Single edits to a minibinder against a MABP domain-containing protein

The surface that this 63-residue minibinder covers is made up of a short helix, the loops that follow it and parts of neighboring strands. It belongs to a MABP domain-containing protein from Pseudomonadota, and the sequence shown may be just one domain of that protein. Nothing here is measured: all structures and outcomes are computed predictions.

Target sequence: MPYVVNITAAAIDNDDWRSKLPPGEGWTVVTNKNGSAQDFNQGAKGKFIYIYYQTAQTGKGVSAIRFITGKDATPPAGWQKVNVDLNDGAGGLFIYLCFQNSAETNYIGRIQSGYGDTVQSAFGDFDEYAVVMAQDINQGAGGKFIYLGYNFNG

Starting binder sequence: MKYPGFIIPNGKRFIVFDQDEDGYFEARVKKRPTPLPGREMTEEDREELARILNRDASEVIPI

The two are predicted to dock like this:
Amino acid sequence: MPYVVNITAAAIDNDDWRSKLPPGEGWTVVTNKNGSAQDFNQGAKGKFIYIYYQTAQTGKGVSAIRFITGKDATPPAGWQKVNVDLNDGAGGLFIYLCFQNSAETNYIGRIQSGYGDTVQSAFGDFDEYAVVMAQDINQGAGGKFIYLGYNFNG
Amino acid sequence: MKYPGFIIPNGKRFIVFDQDEDGYFEARVKKRPTPLPGREMTEEDREELARILNRDASEVIPI
Repeated sequence: MPYVVNITAAAIDNDDWRSKLPPGEGWTVVTNKNGSAQDFNQGAKGKFIYIYYQTAQTGKGVSAIRFITGKDATPPAGWQKVNVDLNDGAGGLFIYLCFQNSAETNYIGRIQSGYGDTVQSAFGDFDEYAVVMAQDINQGAGGKFIYLGYNFNG
Repeated sequence: MKYPGFIIPNGKRFIVFDQDEDGYFEARVKKRPTPLPGREMTEEDREELARILNRDASEVIPI
């Protein structure tokens, strides 16, 4: 019944994801298939990268998630940008998470990661009907393929 | 040349790729390799998608 209403992220120098968990009810970290907090920079140089989301039973829900790239990238109209470079310290392009709240009824119910040694195994972590952003967040780092995906409350 | 979409086989399912009017790539895991309602894609899109996925373009199959 609860649905996602807010998203944020942190790039930090250690694996203490709890140190950046936002205050307030309903916040949690995106976890992998094993229930552990997903470092979206797993196995790579640079920061530990965690994504957090808040669930609630009231308010406007999040209806979509997208990545945008480029230094100082501007989100599309009606989208909110999480101003944390998900590729921090790994070199290459800046990658930012954006999300859109909606008055519509189809809200995102959960956010999860998929990871593996191949694209196929990483996508295999997601439930049927998941929407998965095609951007590998850990690209070029020599580690796992890592994707972010979500499911609507249904 | 334009294609209705691209897939990567995934067991009994398919990773089916979509591109919206802003050029953003999303994927769905589906039972059928049918195109999503997004815009048609080009060979340049195939190459960019392969780059984003860190895979060879030959593994990104036209529908």

In the starting model, the binder's strands lie against Gln120 and Phe123 of the target helix, and its third strand pairs with the target backbone at Val132 and Ala134. Acidic binder residues meet target Arg66, while the binder's helix and the loop after it reach target Val119, Gln139 and Tyr147. Each round makes one edit to the running best, initially the starting design.

Round 1 tests K31R in a binder loop, where Lys31 only grazes target Glu128. The edit pushes predicted binding downward and is not kept. The variant cannot be placed on the target with confidence, so no contacts explain why an exchange that preserves the charge fares poorly.

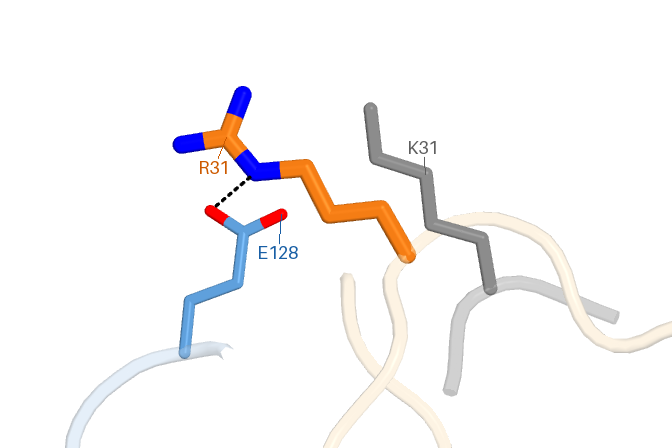
K31R is shown near target Glu128, with the old side chain in gray, the new one in orange and the target residue in blue. In every panel, a dashed line is a polar contact in that particular model; the text goes by what most predictions agree on, which may be fewer bonds.

Round 2 tests N54F in the loop after the binder's helix, where Asn54 lightly brushes target Phe145. Under N54F, predicted affinity goes down, and the starting design stays. No reliable bound arrangement emerges. A large aromatic ring may fit badly in place of the small polar amide.

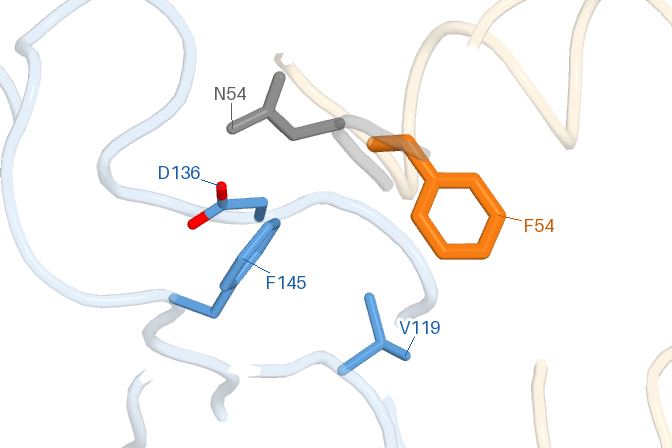
N54F is shown with target Val119, Asp136 and Phe145.

Round 3 tests N10L in the binder's first strand, where Asn10 rests against target Gln120. The prediction is an improvement on the running best, and N10L is carried forward. Leu10 keeps the Gln120 contact and adds target Phe123, which binder Leu53 now meets as well. A nonpolar side chain probably covers this aromatic ring better than an amide can.

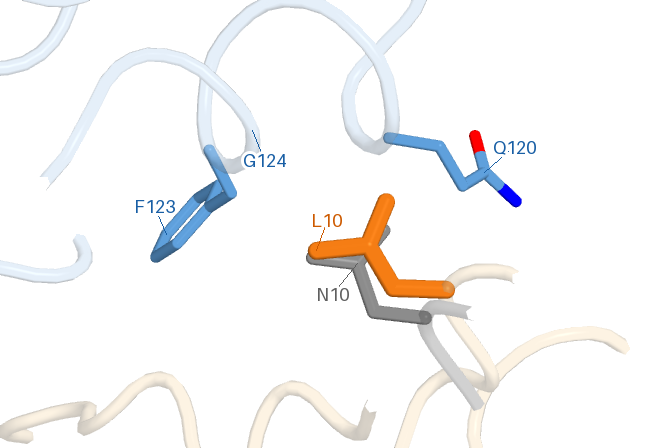
N10L is shown with target Gln120, Phe123 and Gly124.

Round 4 tests Y24N in the binder's third strand. Tyr24 lies against target Arg66, Phe67 and Met133 and forms a hydrogen bond to the Phe67 backbone. With this edit, modelled binding gets far worse, and tyrosine stays. The variant has no dependable placement on the target, which suggests that the design at this stage relies on the ring's broad contact.

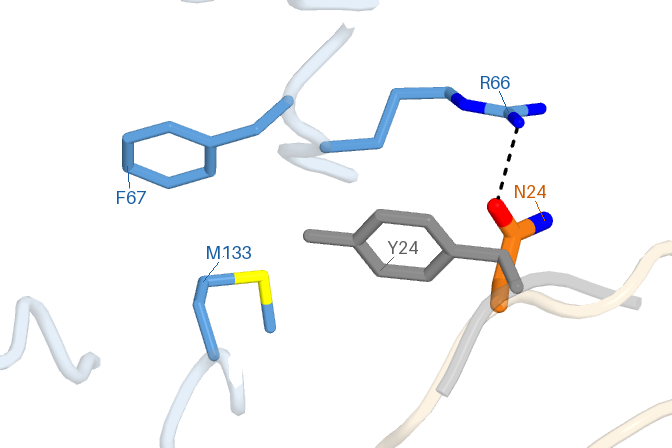
Y24N is shown with target Arg66, Phe67 and Met133.

Round 5 tests E26L in the same strand, where binder Glu26 makes only glancing contact with target Val131, Val132 and Tyr150. Predicted binding stays about put, and the edit is not kept. Leu26 settles against target Val131 and Met133, and binder Phe25 gains a backbone hydrogen bond with target Ala134. However, binder Lys31 loses a salt bridge to target Glu128, and binder Leu53 leaves target Phe123. The gains and losses may cancel.

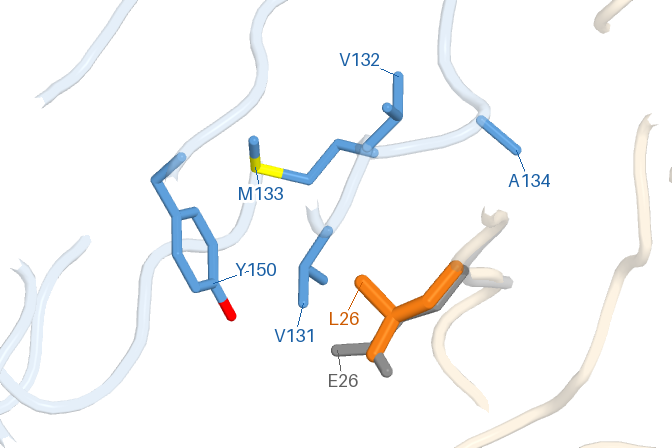
E26L is shown with target Val131, Val132, Met133, Ala134 and Tyr150.

Round 6 tests R55I in the loop after the binder's helix, where Arg55 leans on target Val119. The edit pushes predicted binding upward and joins N10L in the running best. Ile55 contacts both Val119 and Phe145 of the target, a nonpolar patch that likely suits a compact hydrocarbon better than a long, charged chain. Nearby, binder Leu53 gains contact with target Ala134 and a hydrogen bond from its backbone to target Tyr147, while binder Asn54 gains a hydrogen bond to target Asp136. These changes appear to outweigh the loss of binder Tyr24's contact with target Met133 and of the Lys31 salt bridge.

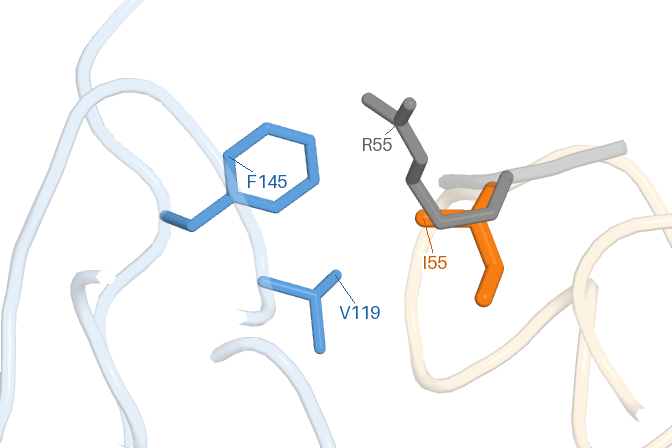
R55I is shown with target Val119 and Phe145.

Round 7 tests I52R in the binder's helix. Ile52 sits against target Ala134 and Gln135 and shares a backbone hydrogen bond with target Asp136. Under I52R, predicted affinity goes up sharply, and the edit is carried forward. Arg52 retains the Gln135 contact and the Asp136 bond, gives up Ala134 and adds a backbone hydrogen bond to Gln135. Arginine may suit this polar stretch because its stem can lie along the glutamine while its charged tip stays hydrated, although the modest change in contacts does not fully explain so large a gain.

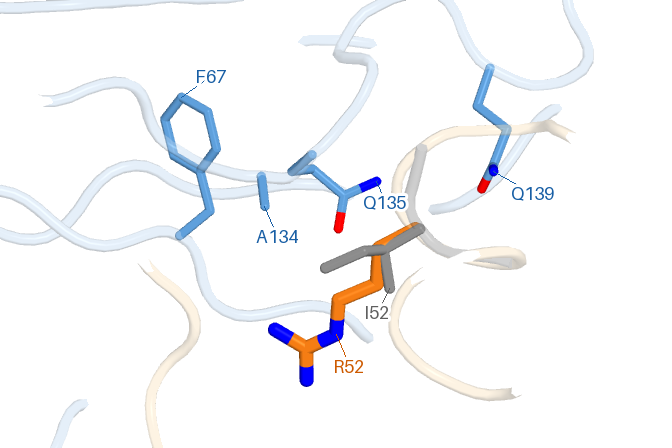
I52R is shown with target Phe67, Ala134, Gln135 and Gln139.

Round 8 tests Y24N again, now on N10L/I52R/R55I, where binder Tyr24 rests only on target Arg66. The prediction is essentially no change from the running best, and the edit is not kept. Asn24 also contacts Arg66, while binder Ile8 parts from target Gln120. The contrast with round 4 suggests that tyrosine matters less once its contacts have narrowed and other parts of the interface contribute more.

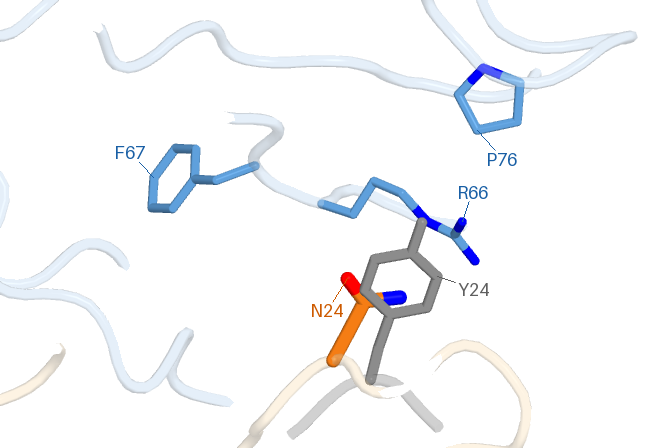
Y24N is shown with target Arg66, Phe67 and Pro76.

Round 9 tests L53M in the binder's helix. Leu53 nestles among target Phe123, Ala134 and Tyr147, with a hydrogen bond from its backbone to Tyr147. When it comes to L53M, computed binding gets worse, so leucine stays. Met53 keeps all these partners, and binder Tyr24 regains its bond to the target Phe67 backbone, so the contacts do not explain the decline. The more flexible methionine may fill the site less snugly.

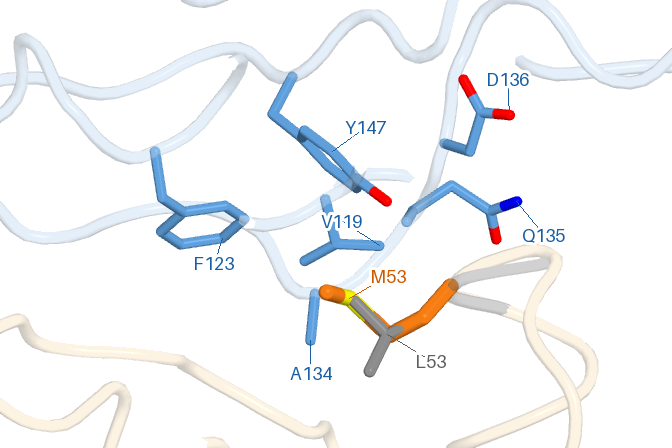
L53M is shown with target Val119, Phe123, Ala134, Gln135, Asp136 and Tyr147.

Round 10 tests R51S in the binder's helix, where the backbone of Arg51 forms a hydrogen bond to target Gln139. Predicted binding stays roughly put, and the running best is unchanged. Ser51 makes the same bond, and binder Arg52 gains a hydrogen bond to target Gln135. Because position 51 engages the target through its backbone, its side chain probably matters little.

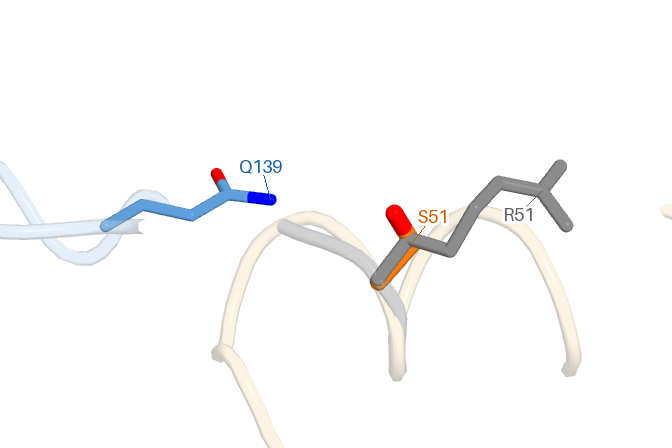
R51S is shown with target Gln139.

Round 11 tests A27I in the binder's third strand. Ala27 fits against target Phe123 and Val132 and pairs with the Val132 backbone. The edit pushes predicted binding steeply downward and is dropped. Ile27 keeps those interactions and reaches target Ala134. Binder Val29 gains backbone bonds with target Tyr129 and Ala130, and binder Lys31 meets target Glu128. Yet binder Ile8, Phe17 and Val29 lose touch with target Gln120, Ala134 and Phe123, respectively. The extra bulk plausibly wedges apart surfaces that alanine allows to close.

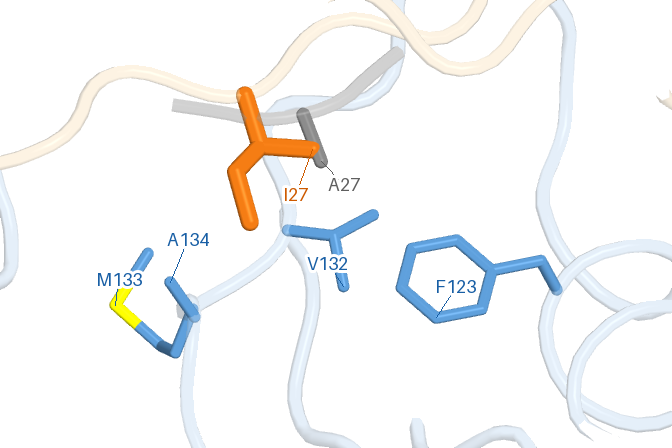
A27I is shown with target Phe123, Val132, Met133 and Ala134.

Round 12 tests D20Q in the binder's second strand, where Asp20 forms a salt bridge with target Arg66. Under D20Q, predicted affinity holds about steady, and the edit is not kept. Gln20 scarcely reaches Arg66, but binder Glu26 takes up a salt bridge with it, and binder Tyr24 bonds to the target Phe67 backbone. Neighboring acidic residues seem able to stand in for one another.

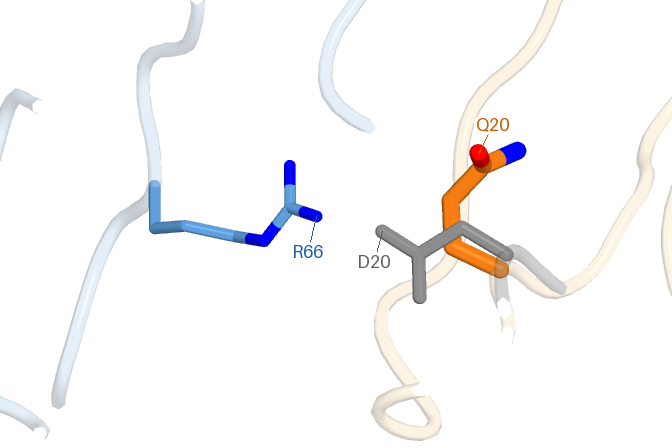
D20Q is shown with target Arg66.

Round 13 tests L49I in the binder's helix, where Leu49 just skims target Ala134. The prediction is a large regression from the running best, and leucine stays. Ile49 has no persistent contact with the target, and binder Ile8 loses target Gln120. These small changes do not account for the outcome. Isoleucine branches close to the backbone and may disturb the helix or its fit within the binder.

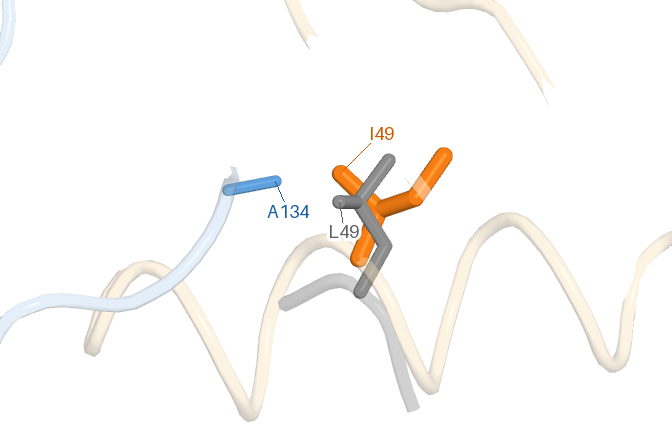
L49I is shown with target Ala134.

Round 14 tests L53Y, replacing the binder helix leucine that lies among target Phe123, Ala134 and Tyr147. With this edit, modelled binding gets far worse, and the running best stands. The binder shifts on the target, and Tyr53 meets target Val119 instead. Binder Ile15 also reaches Val119 and binder Glu59 bonds to target Gln120, but binder Phe17 loses target Ala134, and binder Asp22 and Tyr24 lose target Arg66. Tyrosine is probably too large for the site, which, given L53M, seems to favor the particular shape of leucine.

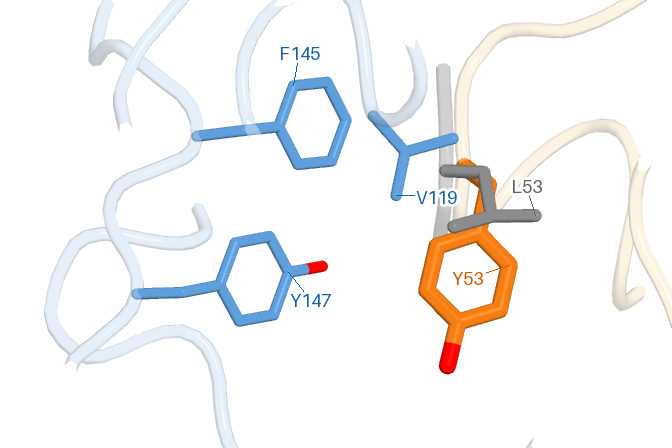
L53Y is shown with target Val119, Phe145 and Tyr147, with the old binder laid onto the new pose.

Round 15 tests I15L in the binder's second strand, where Ile15 presses against target Phe123. Predicted binding goes down a long way, and the edit is dropped. Leu15 touches target Phe123 and Val132, binder Ile8 gains Phe123, and binder Arg13 and Tyr24 bond to the target backbone at Phe126 and Phe67. Meanwhile, binder Ile8 and Leu10 lose target Gln120, and binder Ala27 loses Phe123. Moving the side chain's branch point apparently upsets the fit around the target helix.

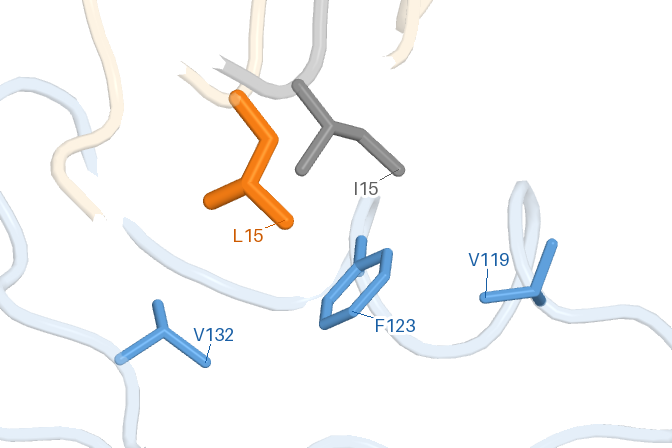
I15L is shown with target Val119, Phe123 and Val132.

Round 16 tests Y24D in the binder's third strand, where Tyr24 lies along target Arg66. The edit moves predicted binding essentially nowhere and is not kept. Asp24 holds that contact and adds a salt bridge to Arg66, but binder Asp20 loses its own, and binder Leu10 slips off target Phe123. The new charge pair probably just replaces the old one.

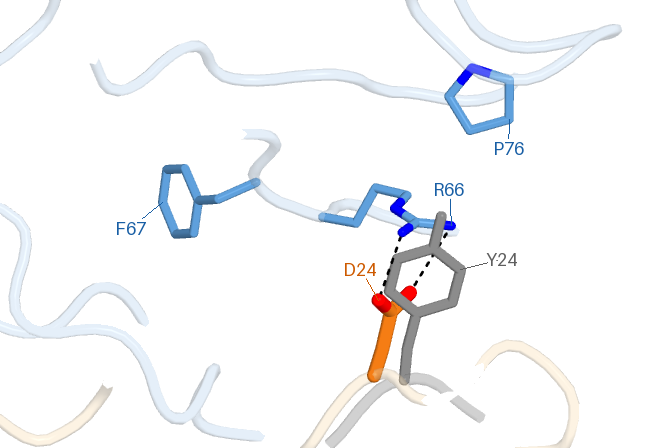
Y24D is shown with target Arg66, Phe67 and Pro76.

Round 17 tests I55L in the loop after the binder's helix, where Ile55 spans target Val119 and Phe145. Under I55L, predicted affinity goes down, and isoleucine stays. Leu55 touches the same residues, but binder Asn54 loses its hydrogen bond to target Asp136, and binder Ile8 loses target Gln120. Isoleucine may hold this loop in a more favorable shape than either leucine or arginine does.

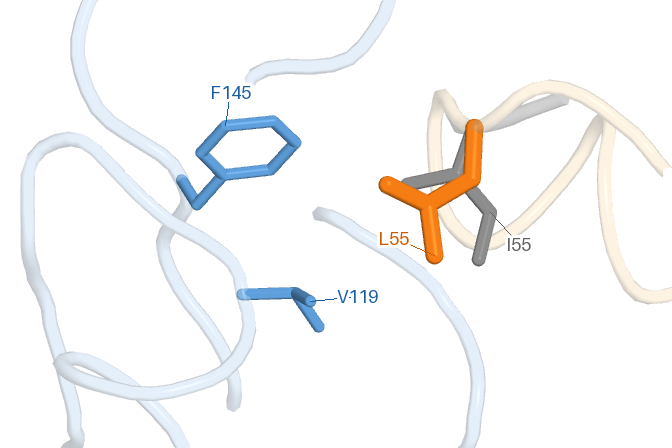
I55L is shown with target Val119 and Phe145.

The best design of the series is N10L/I52R/R55I. It is predicted to bind far better than the start, and its interface is modelled with confidence.

Final binder sequence: MKYPGFIIPLGKRFIVFDQDEDGYFEARVKKRPTPLPGREMTEEDREELARRLNIDASEVIPI

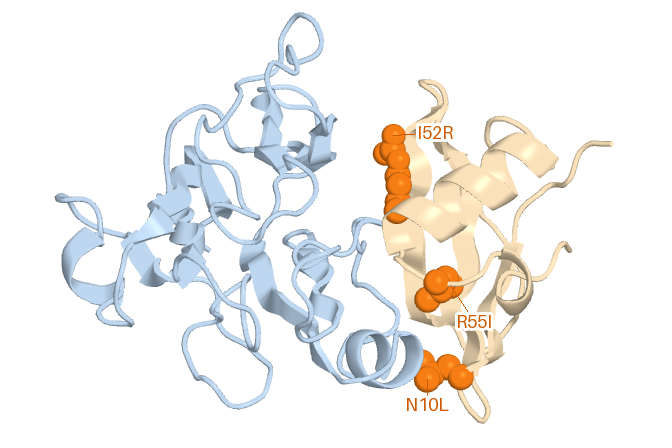
The whole final complex is shown with the target in pale blue, the binder in pale orange and the side chains of N10L/I52R/R55I as orange spheres.

The predictions favor a binder that surrounds target Phe123 with closely fitted nonpolar side chains, here Leu10, Ile15, Ala27, Val29 and Leu53, and covers target Val119 and Phe145 with Ile55. They favor a small residue at binder position 27, where the backbone pairs with target Val132. Along the polar stretch of target Gln135, Asp136 and Gln139, they prefer arginine to isoleucine at binder position 52 and asparagine to phenylalanine at 54. Binder positions 20, 26 and 51 tolerate the edits tried, as does 24 once Arg52 and Ile55 are present. The changes to avoid are added bulk at binder positions 27, 53 and 54, and the seemingly mild exchanges I15L, K31R, L49I, L53M and I55L, each of which keeps the side chain's general chemistry yet lowers predicted binding.